# Minibinder variants against a DUF5680 domain-containing protein

A lone phenylalanine was the only aromatic residue at the site examined on the target, a DUF5680 domain-containing protein. It lay on a β-strand, in a patch of valine and isoleucine side chains accompanied by many charged and polar ones.

Target sequence: MGRRNQIMDLKNFLVKAKINTYASAGEGGEKVLEDGGREFVYKESKWVYRDKYFGFSPFVGQEVVWENNVITWGMNYYGCIISSNVDSKQLYHFLMQSLRLVSSERPFRGPDKFQKEEWVYVNESQGNTDNFDGIETIFLKNKKVYGLRYHGGVVGK

Starting binder, 94 residues: METFEELLGKFELTPEEEAELDAKRERTEREFEEARARGASPDEIALVGLHGAVRLESFFFSNGYPELADAAAQMAEAYYEAFAFLRARRKRRQ

Every structure and every effect on binding described here was computed, not measured. Each trial made substitutions in the reference, meaning the best binder up to that point, and was judged against it. The starting binder, the first reference, had no reliable placement on the target, so its residues had no assignable contacts.

## 1. Val54→His

Val54, in binder helix 3, had no known partner. Histidine in its place was predicted to be damaging. The variant had no dependable pose either, which left the cause open.

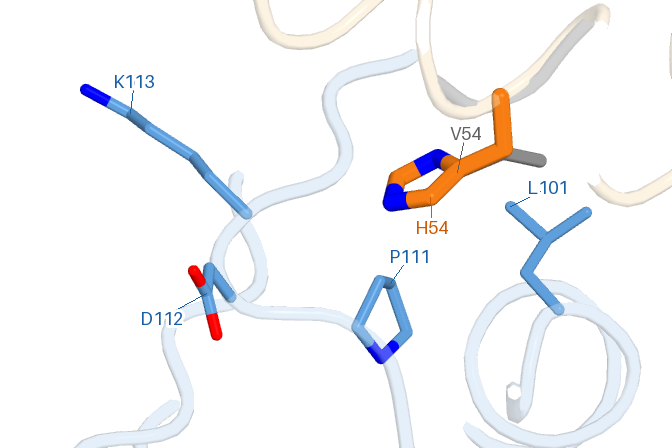
Val54→His near target Leu101, Pro111, Asp112 and Lys113, with the old binder laid onto the new pose (old side chain gray, new orange, target residues blue). Dashes in these pictures mark polar contacts in a single prediction; only those that persist from model to model count as bonds in the text.

## 2. Phe83→His

Phe83, in binder helix 4 and without assigned contacts, received a smaller, more polar ring. The variant came out behind in the prediction, and its placement remained uncertain.

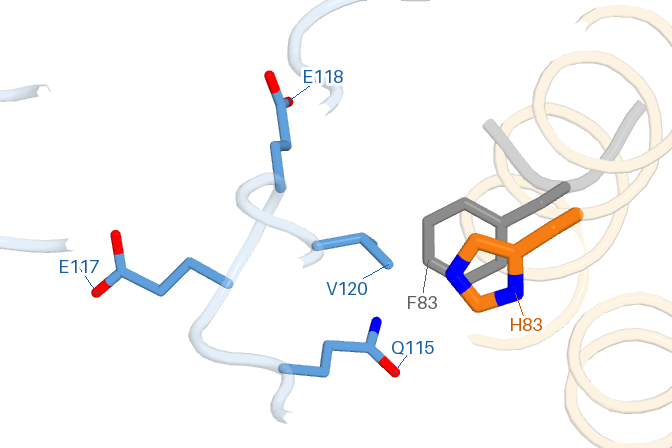
Phe83→His with target Gln115, Glu117, Glu118 and Val120.

## 3. Glu77→Trp

A bulky aromatic group replaced the acid of Glu77 in binder helix 4. The model rated this design less likely to bind, but offered no trustworthy interface to show why.

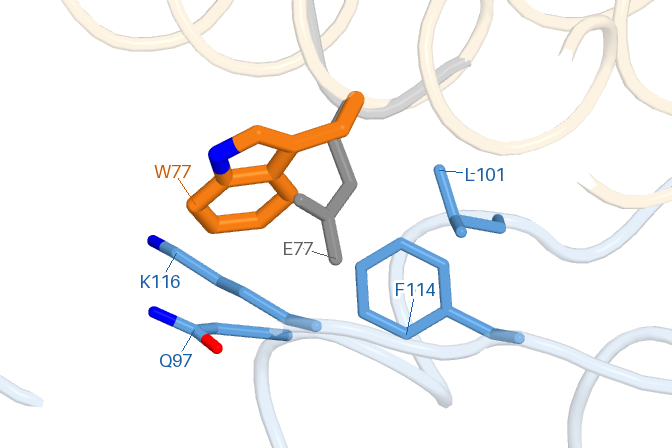
Glu77→Trp near target Gln97, Leu101, Phe114 and Lys116, with the old binder laid onto the new pose.

## 4. Arg55→Met

This substitution removed a positive charge from binder helix 3 while keeping a long, flexible side chain. It was predicted to be harmful. Like the arginine, the methionine had no identifiable partner.

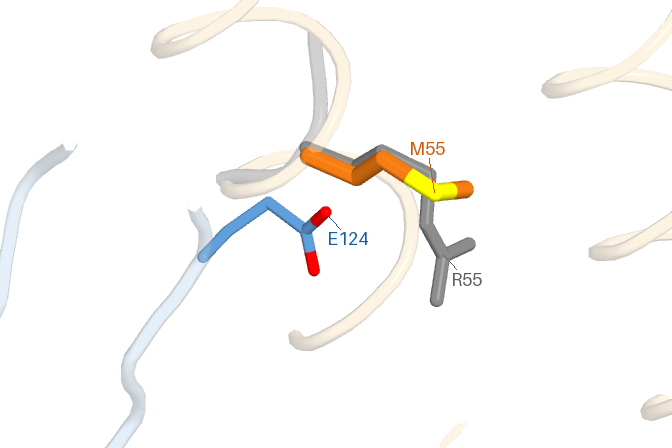
Arg55→Met with target Glu124.

## 5. Leu50→Val/Phe59→Thr

Two hydrophobic residues of binder helix 3 became smaller and β-branched. The variant was predicted to bind worse and was not reliably docked. β-Branching may have destabilized the helix, though neither substitution was tested alone.

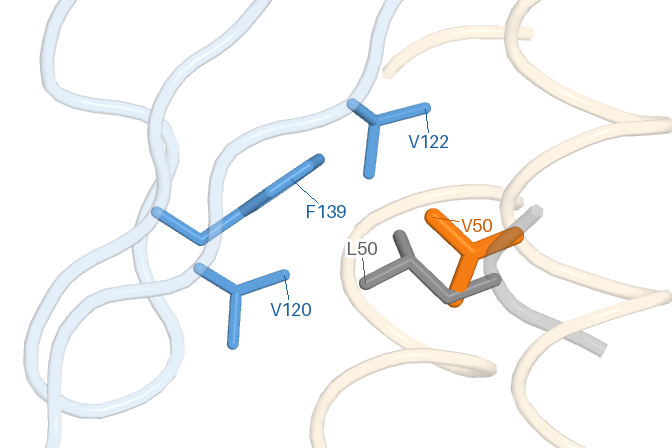
Leu50→Val with target Val120, Val122 and Phe139.

## 6. Lys24→Asn

Lys24, in binder helix 2, gave way to a short, neutral amide. The prediction put this design behind the reference, with no dependable contacts to explain the difference.

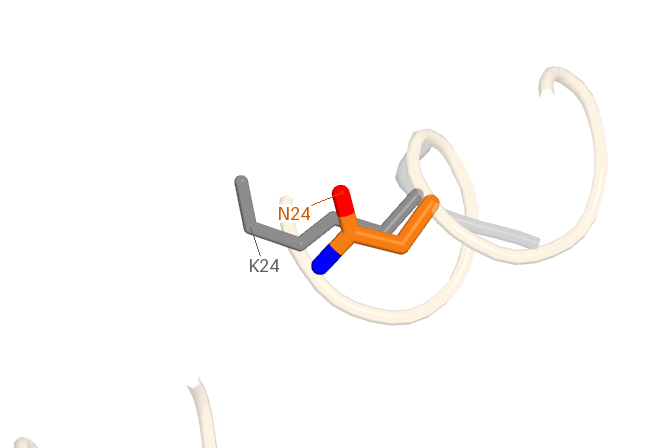
Lys24→Asn, with the old binder laid onto the new pose and no target residue close enough to draw.

## 7. Glu20→Leu/Ala76→Lys

Binder helix 2 lost a negative charge and helix 4 gained a positive one. Together, the substitutions were predicted to be damaging. The pose stayed unresolved, and their effects could not be separated.

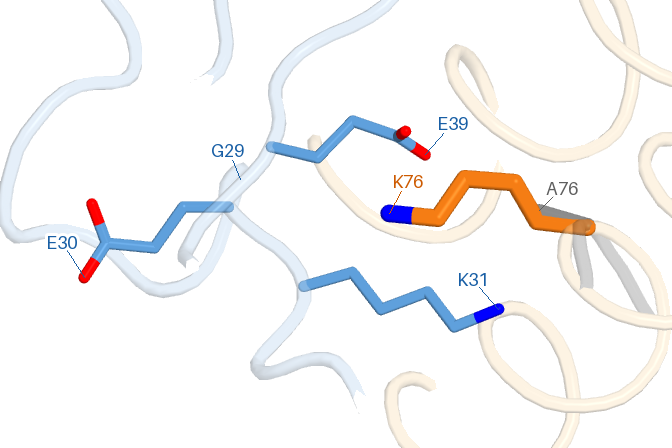
Ala76→Lys near target Gly29, Glu30, Lys31 and Glu39, with the old binder laid onto the new pose.

## 8. Phe59→His/Phe83→Tyr

Phenylalanines in binder helices 3 and 4 were exchanged for more polar aromatic residues. By the model, binding became less likely. No convincing pose emerged, and neither substitution could be blamed individually.

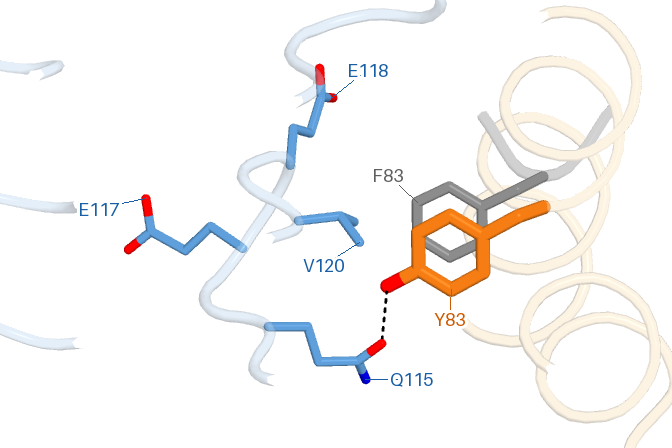
Phe83→Tyr with target Gln115, Glu117, Glu118 and Val120.

## 9. Ala72→Leu

Ala72, in binder helix 4, was enlarged to leucine. Worse binding was predicted. With neither design firmly placed on the target, the reason was unclear.

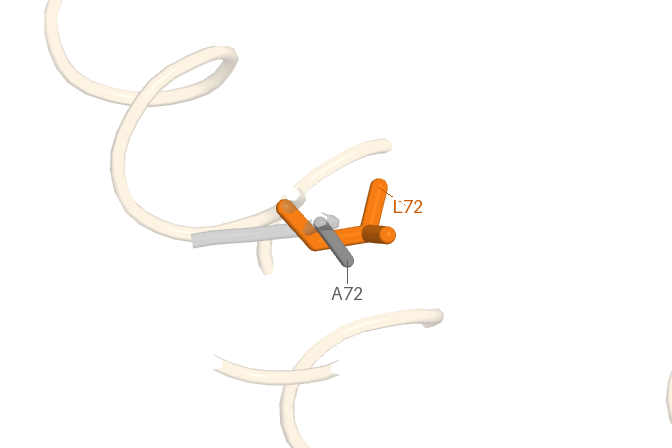
Ala72→Leu, with no target residue close enough to draw.

## 10. Glu81→Arg

This substitution reversed the charge of Glu81, a residue of binder helix 4 without assigned contacts. It was predicted to be strongly advantageous, and the variant became the reference.

The binder now had a well-defined pose, with Arg81 resting against Asn142 in a target loop. That contact hardly explained so large a gain. Nor did simple charge attraction, since target Asn142 was flanked by Lys141 and Lys143.

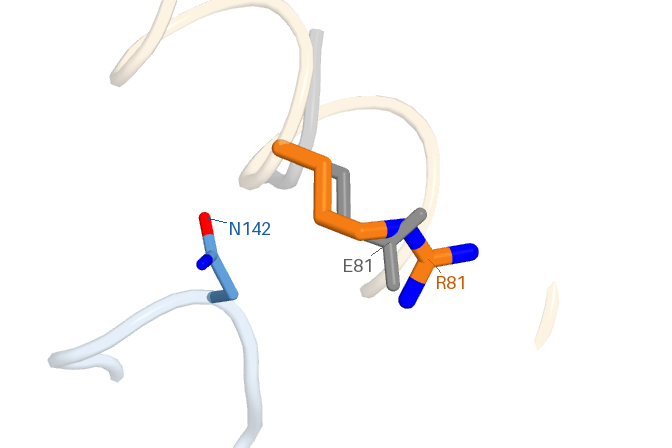
Glu81→Arg with target Asn142.

## 11. Tyr80→Ser

Tyr80, in binder helix 4, lay against target Val120, Phe139, Leu140 and Asn142 and hydrogen-bonded to the backbone of target Glu118 and Lys141. With serine there, the design was predicted to bind far worse, and the substitution was dropped.

The defined pose was lost. Serine kept a hydroxyl, but probably could neither reach the same backbone groups nor cover the hydrophobic surface that the ring had covered.

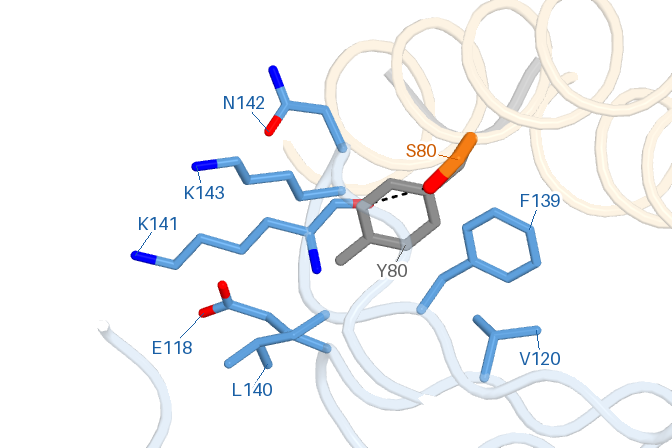
Tyr80→Ser with target Glu118, Val120, Phe139, Leu140, Lys141 and Asn142.

## 12. Val54→Ile

Binder Val54 nestled among target Val122, Glu124, Ile135 and Phe139, and isoleucine added a single carbon. The variant came out far behind in the prediction and was set aside.

It could no longer be placed with confidence. Both larger residues tried here, histidine and isoleucine, fared worse than valine, which suggested a tight space, although histidine was tested in a binder that already lacked a clear pose.

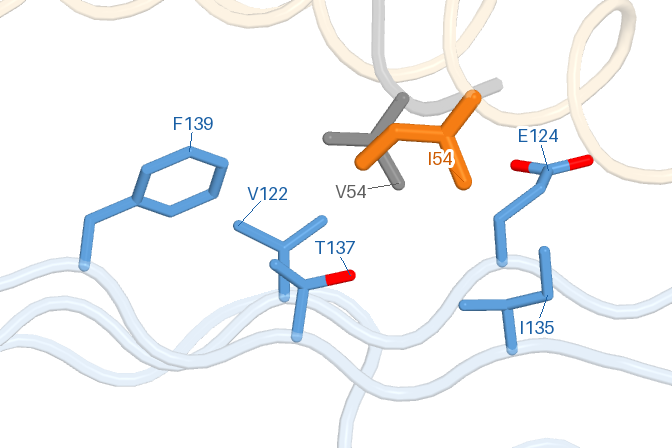
Val54→Ile with target Val122, Glu124, Ile135, Thr137 and Phe139.

## 13. Phe61→Leu

Phe61, in binder helix 3, leaned on target Arg149. Leucine at this position was predicted to be helpful and joined Arg81 in the reference.

Leu61 kept that contact and also reached target Ile135. A compact aliphatic side chain may have fitted this edge of the hydrophobic patch better than a flat ring.

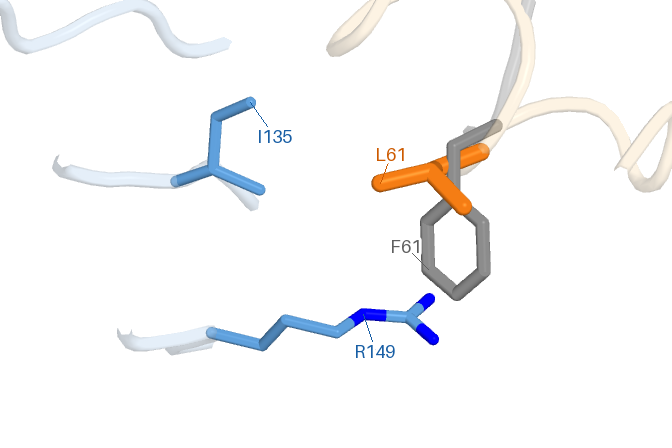
Phe61→Leu with target Ile135 and Arg149.

## 14. Leu61→Asp

Aspartate replaced binder Leu61, which had touched target Ile135 and Arg149. The substitution was predicted to be severely damaging, so leucine stayed.

Asp61 formed a salt bridge with target Arg149 but lost the contact with Ile135. Of the three residues compared here, only leucine engaged both partners. An ion pair apparently could not repay the lost nonpolar packing and the cost of drawing a carboxylate away from water.

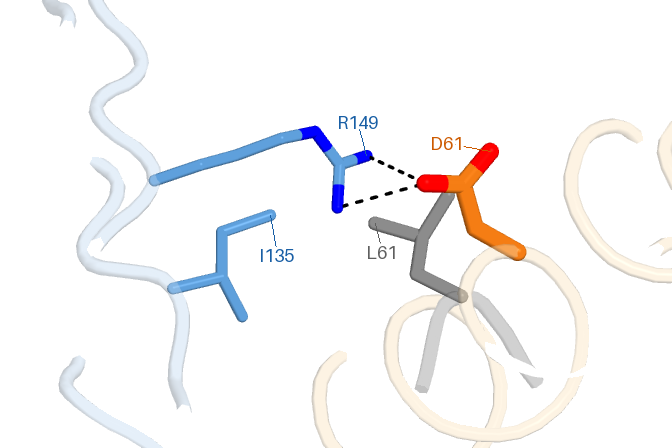
Leu61→Asp with target Ile135 and Arg149.

## 15. His51→Val/Ala88→Arg

His51, in binder helix 3, contacted target Asp112, Val122 and Glu124, with a hydrogen bond to the last. Ala88, in helix 4, had no consistent partner. The double variant was predicted to bind better and became the reference.

Val51 sat against target Lys113 and Val122, while Arg88 formed a salt bridge with target Glu118. Elsewhere, binder Lys24 traded its hydrogen bond to target Gln126 for simple packing, and binder Arg87 lost its salt bridge to target Glu117. The nonpolar contact, the new ion pair or both may have outweighed the lost polar interactions, but no variant separated them.

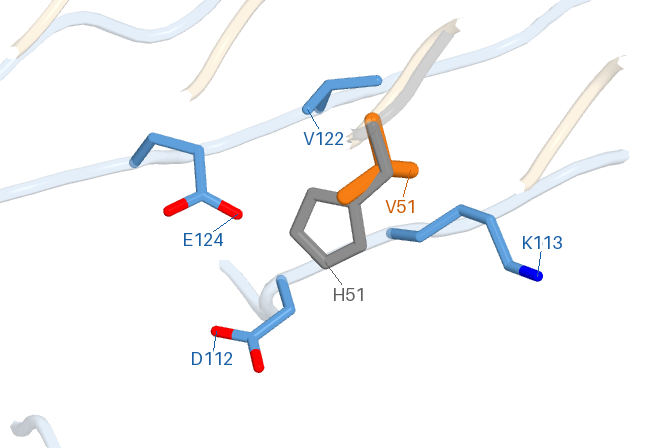
His51→Val with target Asp112, Lys113, Val122 and Glu124.

## 16. Arg87→Trp

Arg87, in binder helix 4, rested on target Glu117. Tryptophan was predicted to be tolerated, with essentially no change, and the reference kept arginine.

Trp87 touched target Glu117 and Glu118, and binder Arg88 gained packing against that same Glu118. Extra contact with this acidic loop may have been worth little because it buried little hydrophobic target surface.

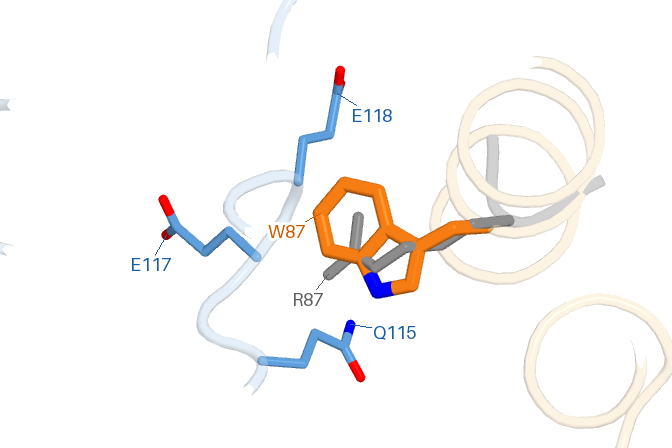
Arg87→Trp with target Gln115, Glu117 and Glu118.

## The resulting design

The best design came from trial 15 and carried His51→Val/Phe61→Leu/Glu81→Arg/Ala88→Arg. It was predicted to bind far better than the starting binder, through a confidently modelled interface.

Final sequence: METFEELLGKFELTPEEEAELDAKRERTEREFEEARARGASPDEIALVGLVGAVRLESFFLSNGYPELADAAAQMAEAYYRAFAFLRRRRKRRQ

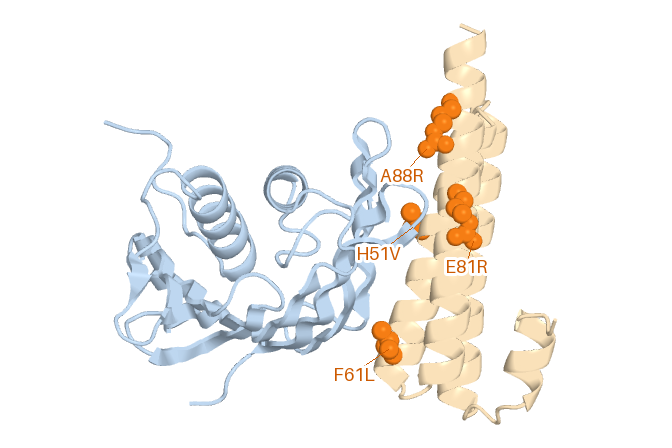
The whole final complex, with the target pale blue, the binder pale orange and the side chains that differ from the start as orange spheres.

## What the predictions favored

The predictions favored a hydrophobic face on binder helices 3 and 4, laid across target Val120, Val122, Ile135 and Phe139. Binder Leu47, Leu50, Val51, Val54, Leu61, Ala76, Tyr80 and Phe83 supplied it. The clearest preferences were for tyrosine at 80, combining ring packing with hydrogen bonds to the target backbone, a side chain no larger than valine at 54, and leucine at 61.

Around that face, the modelled interface paired opposite charges: binder Arg27, Arg55, Glu57 and Arg88 with target Asp112, Glu124, Lys144 and Glu118, respectively. Binder Ser58, Ser62 and Glu77 added hydrogen bonds. Arginine was strongly preferred to glutamate at binder position 81, where in the final model it also hydrogen-bonded to the backbone of target Asn142. Binder Val51 and Arg88 were supported only as a pair, while position 87 accepted either arginine or tryptophan.

The predictions argued most strongly against shrinking binder Tyr80, enlarging Val54, or trading the packing of Leu61 for a salt bridge. The substitutions of trials 1 to 9 were also disfavored, but gave weaker guidance because none was judged within a defined interface.